Student: The target is a DUF952 domain-containing protein from Algimonas: MPIDPTPTPSEPAFIYKIFSPADWATFQCDGLTHGSVLDQTDGFIHFSTIGQLQGTLDRHYATAAQIVLAEIDRTALNGSELCWESSRGGALFPHLYGSLPRSALRRHWILRPGSDGRYDVSAIG

The starting nanobody, numbered sequentially, is: QVQLQESGGGLVQAGGSLRLSCAASGRTSDLDSVGWFRQAPGKEREFVASIRFIRNRTNYADSVKGRFTISRDNAKNTVYLQMNSLKPEDTAVYYCAAKDIENVGGPYDYWGQGTQVTVSS

All structures and binding changes here are computed predictions, not lab measurements.

The first step pairs I54->Y and R57->Q in the binder's CDR2. I54 packs on target E85, while R57 forms a salt bridge with it and touches target Y97. Does this raise, lower, or preserve predicted binding?

Tutor: It lowers it sharply. Y54 still touches E85 and Q57 hydrogen-bonds to Y97, but the salt bridge disappears. That loss may matter, though neither substitution is tested alone.

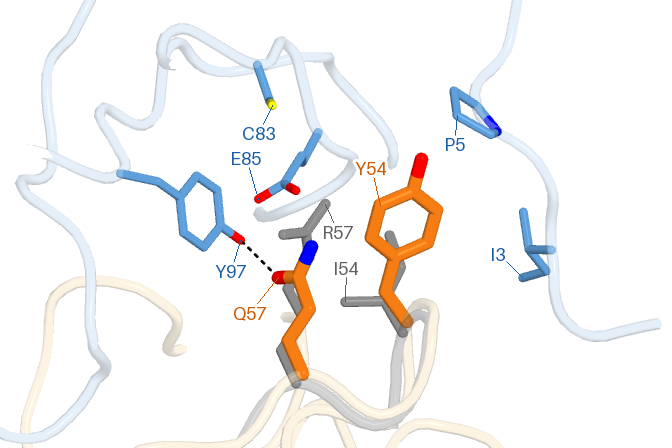
I54->Y and R57->Q near target E85 and Y97, with old side chains gray, new ones orange and target residues blue. Only one of the repeated predictions is pictured each time, with dashes for its possible hydrogen bonds; the discussion ignores those that don't recur across predictions.

Student: Assume R57->K comes with G105->Y, at a CDR3 glycine that grazes target L38, D42, H46 and H60. Is binding predicted to drop?

Tutor: No, it stays about level, so the start remains the reference. K57 loses the salt bridge, while Y105 packs against target L38, H46, T56, H60 and Y61. The effects may cancel.

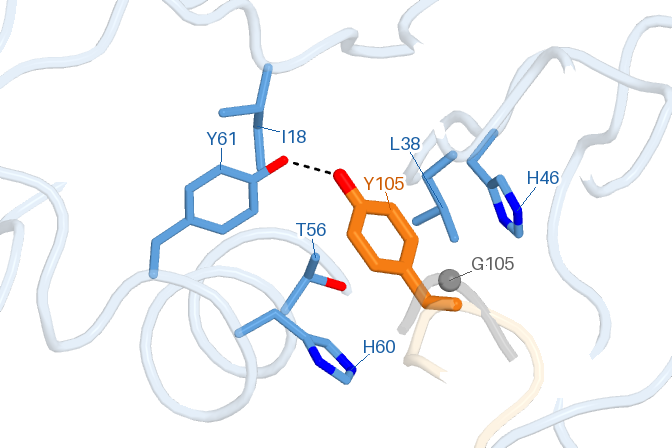
G105->Y among target L38, H46, T56, H60 and Y61.

Student: CDR3's V104 touches target S87 and hydrogen-bonds through its backbone to H60. Does V104->H with R57->V lose or gain affinity?

Tutor: It loses much predicted affinity. H104 reaches target F44, H46 and H95, but V57 only brushes Y97. The added packing may not repay the lost salt bridge.

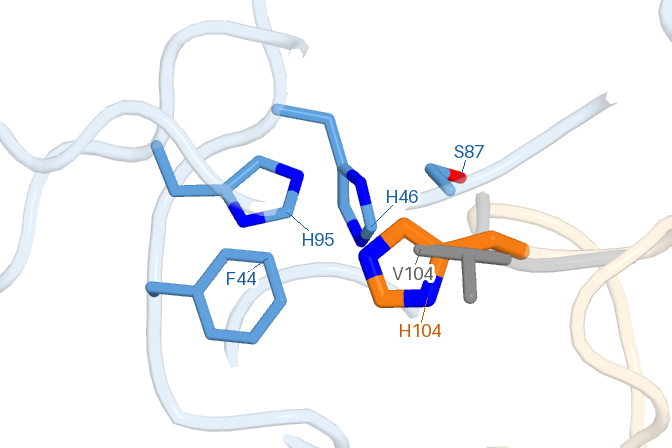
V104->H beside target F44, H46, S87 and H95.

Student: Is V104->E with Y108->I, at a CDR3 tyrosine that skims target T41 and D42, predicted to strengthen or weaken binding?

Tutor: To strengthen it, and this becomes the reference. E104 hydrogen-bonds to target H46, S87 and H95 and packs on F93, while I108 makes no lasting contact. A carboxylate plausibly suits those polar partners, though the substitutions arrive together.

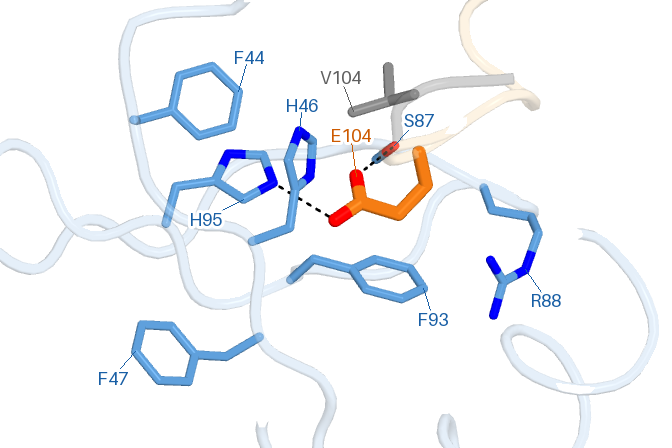
V104->E beside target H46, S87, F93 and H95.

Student: Consider R52->H with N103->L. In CDR2, R52 touches target F44, pairs with E85 and hydrogen-bonds to Y97. In CDR3, N103's backbone bonds to target H60. What happens to predicted binding?

Tutor: It falls. The binder shifts, with H52 against target D42 and F44 and L103 against L38 and H60. R52's polar links vanish, but either substitution could be responsible.

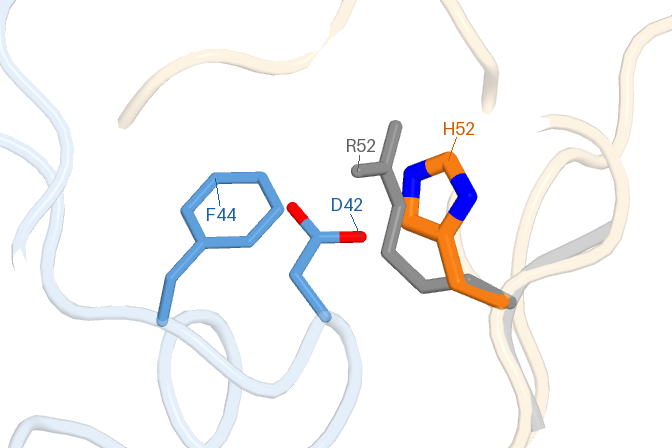
R52->H near target D42 and F44.

Student: Assume R52->L alone, replacing that same arginine. Is binding predicted to drop?

Tutor: No, it is predicted to rise, and this becomes the reference. The binder shifts again: L52 packs on target D42, binder S33 hydrogen-bonds to D42, and framework F37 meets target V37. R52's salt bridge is dispensable, perhaps because leucine allows a better overall fit.

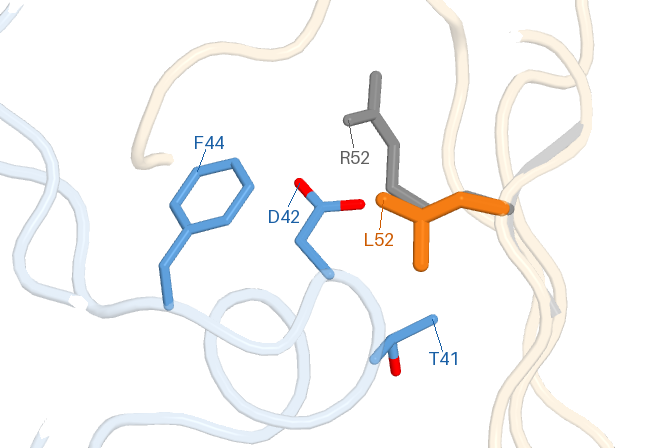
R52->L near target T41, D42 and F44.

Student: CDR1's D32 now lies near target D42, another negative charge. Does D32->A lose or gain affinity?

Tutor: Predicted affinity falls steeply. A32 has no steady contact, and the binder moves, losing S33's hydrogen bond and F37's packing on target V37 and Q40. Relieving repulsion should help, so the aspartate may instead support the loop's shape.

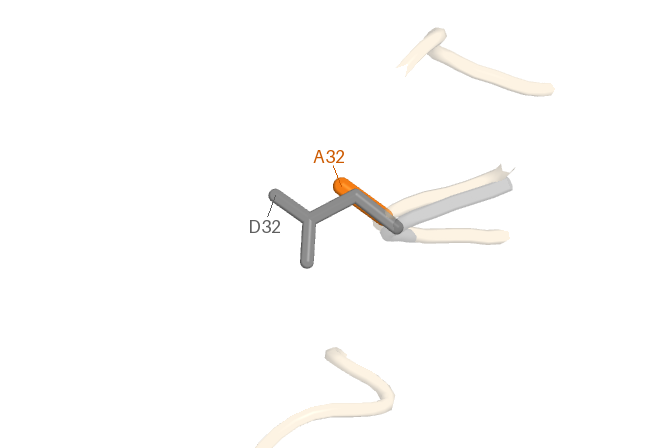
D32->A, with no target residue close enough to draw.

Student: CDR3's G106 lightly touches target L38, H60 and Y61. Is G106->W predicted to strengthen or weaken binding?

Tutor: To weaken it greatly, with no reliable placement of the binder. The loop may need glycine's small size or flexibility here.

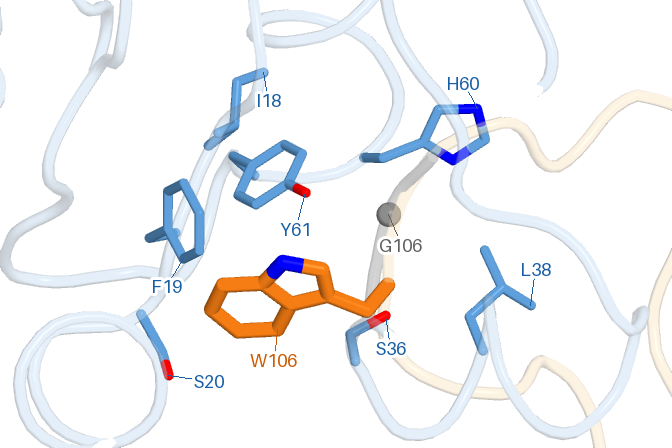
G106->W near target L38, H60 and Y61.

Student: Consider E104->Q, at the glutamate that hydrogen-bonds to target S87 and H95. Is predicted binding raised, lowered, or preserved?

Tutor: It is much lower. Q104 still packs on target H46 and F93 but loses the hydrogen bonds. Glutamine is nearly the same shape, so the charged carboxylate itself seems important.

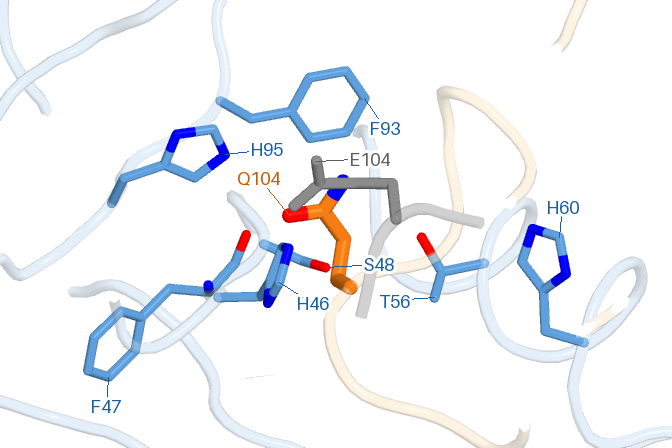
E104->Q near target H46, H60, F93 and H95.

Student: Assume S33->M, at the CDR1 serine bonded to target D42. Is binding predicted to drop?

Tutor: Yes, steeply. M33 merely grazes target T41 and D42, and binder F37 leaves target V37 and Q40. A small hydroxyl probably suits the aspartate better than a long nonpolar chain does.

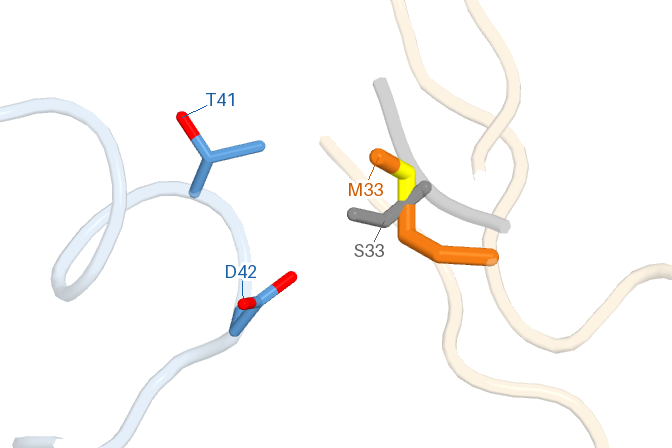
S33->M near target T41 and D42.

Student: CDR3's E102 makes only glancing contact with target R59, H60 and R88. Does E102->A lose or gain affinity?

Tutor: It loses a great deal of predicted affinity, and the binder's position becomes uncertain. Such light contacts don't explain this, though attraction to the two arginines might.

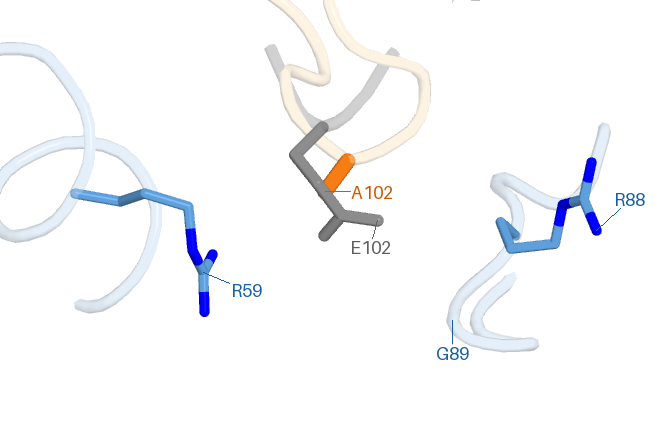
E102->A near target R59, R88 and G89.

Student: CDR3's P107 rests on target H60 and Y61. Is P107->F predicted to strengthen or weaken binding?

Tutor: To weaken it markedly. F107 touches target Y61 and A64 but leaves H60, and binder E104 loses packing on target H46 and S87. Proline may hold the loop so that E104 fits.

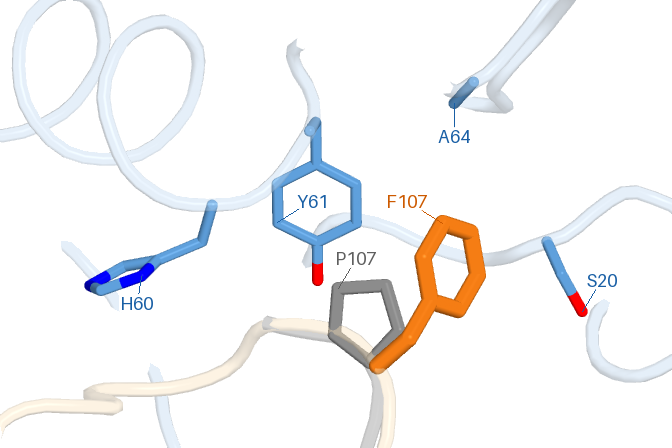
P107->F near target H60, Y61 and A64.

Student: Consider I108->S. In the current reference, I108 packs on target V37 and L38. Which way does predicted binding go?

Tutor: Far down. S108 makes no steady contact, and the binder shifts, losing S33's bond to target D42. Isoleucine probably secures this pose through hydrophobic packing that serine cannot supply.

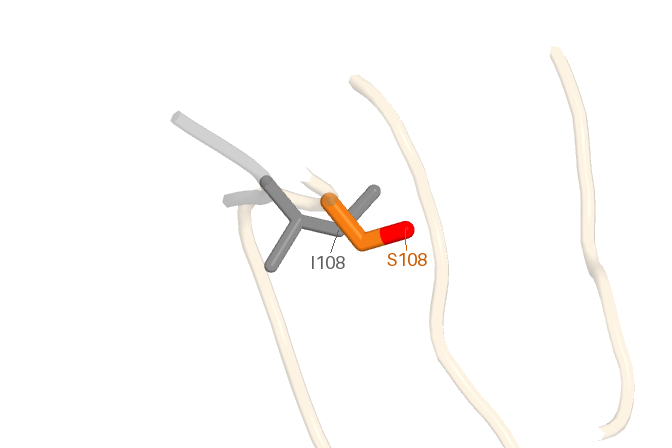
I108->S, with no target residue close enough to draw.

Student: Assume E102->S with E104->I, replacing the glutamate near the target's arginines and the one bonded to its S87 and H95. Is binding predicted to drop?

Tutor: Yes, heavily. S102 brushes target H60 and R88. I104 packs on H60, S87 and F93, but cannot make side-chain hydrogen bonds. Binder R55 also loses its links to target E85 and Y97. Removing either charge could contribute.

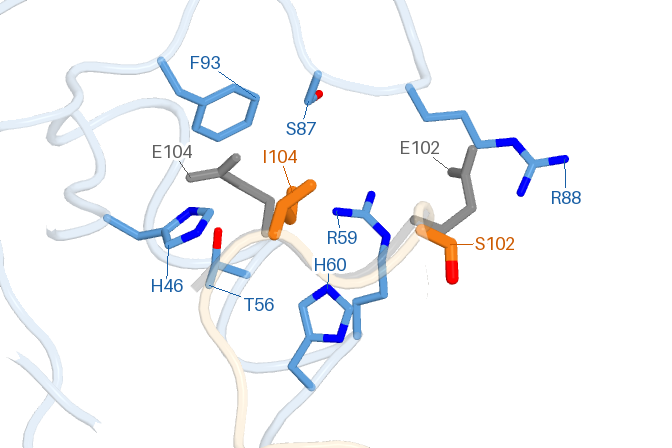
E102->S and E104->I near target R59, H60, S87, R88 and F93.

Student: Does E102->P alone, at that lightly touching glutamate, lose or gain affinity?

Tutor: The predicted loss is large, with no dependable pose. Every replacement tried here removes the negative charge, and proline may also strain the loop.

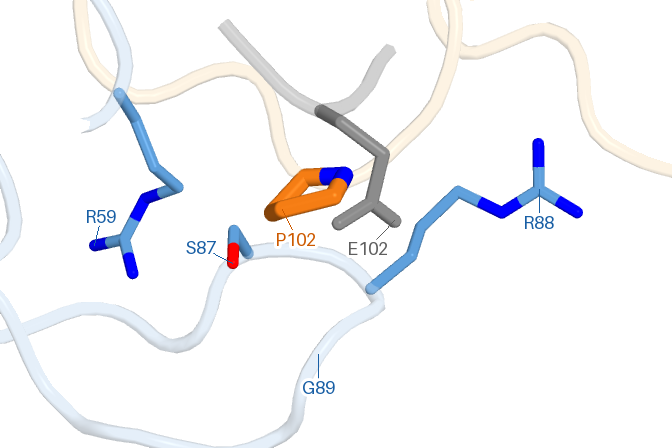
E102->P near target R59, S87 and R88.

Student: L52 packs on target D42, and E104 bonds to target H60, S87 and H95. Is L52->F with E104->P predicted to strengthen or weaken binding?

Tutor: To weaken it severely, leaving no trustworthy arrangement. Proline lacks both the carboxylate and a backbone NH, which may be enough, but phenylalanine's share is unknown.

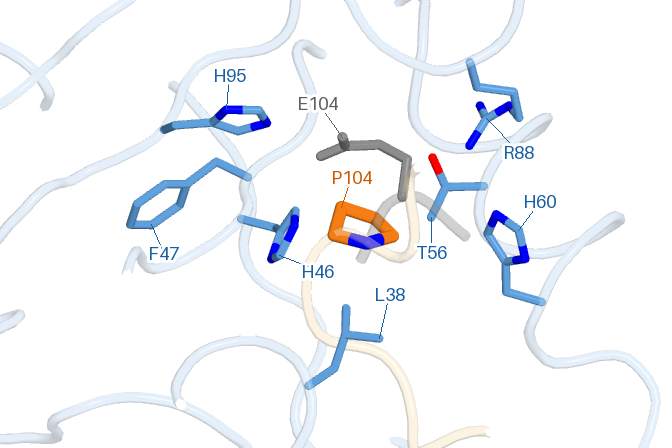
E104->P near target H46, H60 and H95.

Student: Consider G106->P with I108->L. G106 grazes target L38, H60 and Y61, and I108 packs on V37 and L38. How does predicted binding respond?

Tutor: It drops sharply, and the binder finds no convincing position. As with tryptophan, losing glycine may disturb the loop, so leucine cannot be judged separately.

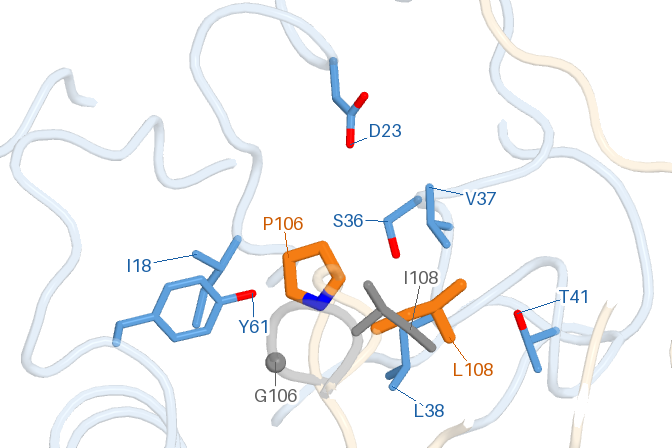
G106->P and I108->L near target V37, L38 and Y61.

Student: Which design is best overall?

Tutor: The reference carrying R52->L, V104->E and Y108->I. It has a confidently modelled interface and is predicted to bind far better than the start: QVQLQESGGGLVQAGGSLRLSCAASGRTSDLDSVGWFRQAPGKEREFVASILFIRNRTNYADSVKGRFTISRDNAKNTVYLQMNSLKPEDTAVYYCAAKDIENEGGPIDYWGQGTQVTVSS

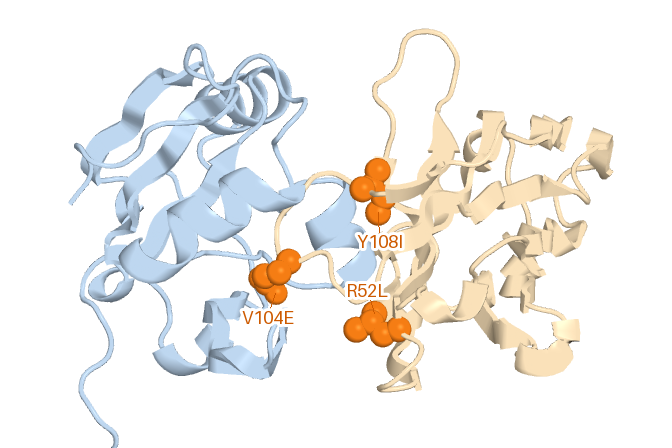
The final complex, target pale blue and binder pale orange, with side chains that differ from the start as orange spheres.

Student: What does this target want from a binder?

Tutor: The predictions favor glutamate at binder position 104, among target H46, S87, F93 and H95, and another at 102, near target R59 and R88. They favor keeping the binder's G106 and P107 beside target H60 and Y61, and hydrophobic cover for target V37 and L38 from binder I108, helped by framework F37 and W111.

Around target D42, they favor a small hydroxyl at binder 33, leucine at 52 and K99's salt bridge, while binder R55 pairs with target E85. The K99 and R55 links are modelled but never tested by substitution.

They disfavor neutralizing either glutamate, adding bulk at 33, 106 or 107, putting a small polar residue at 108, and trimming D32 to alanine just because it lies near a like charge.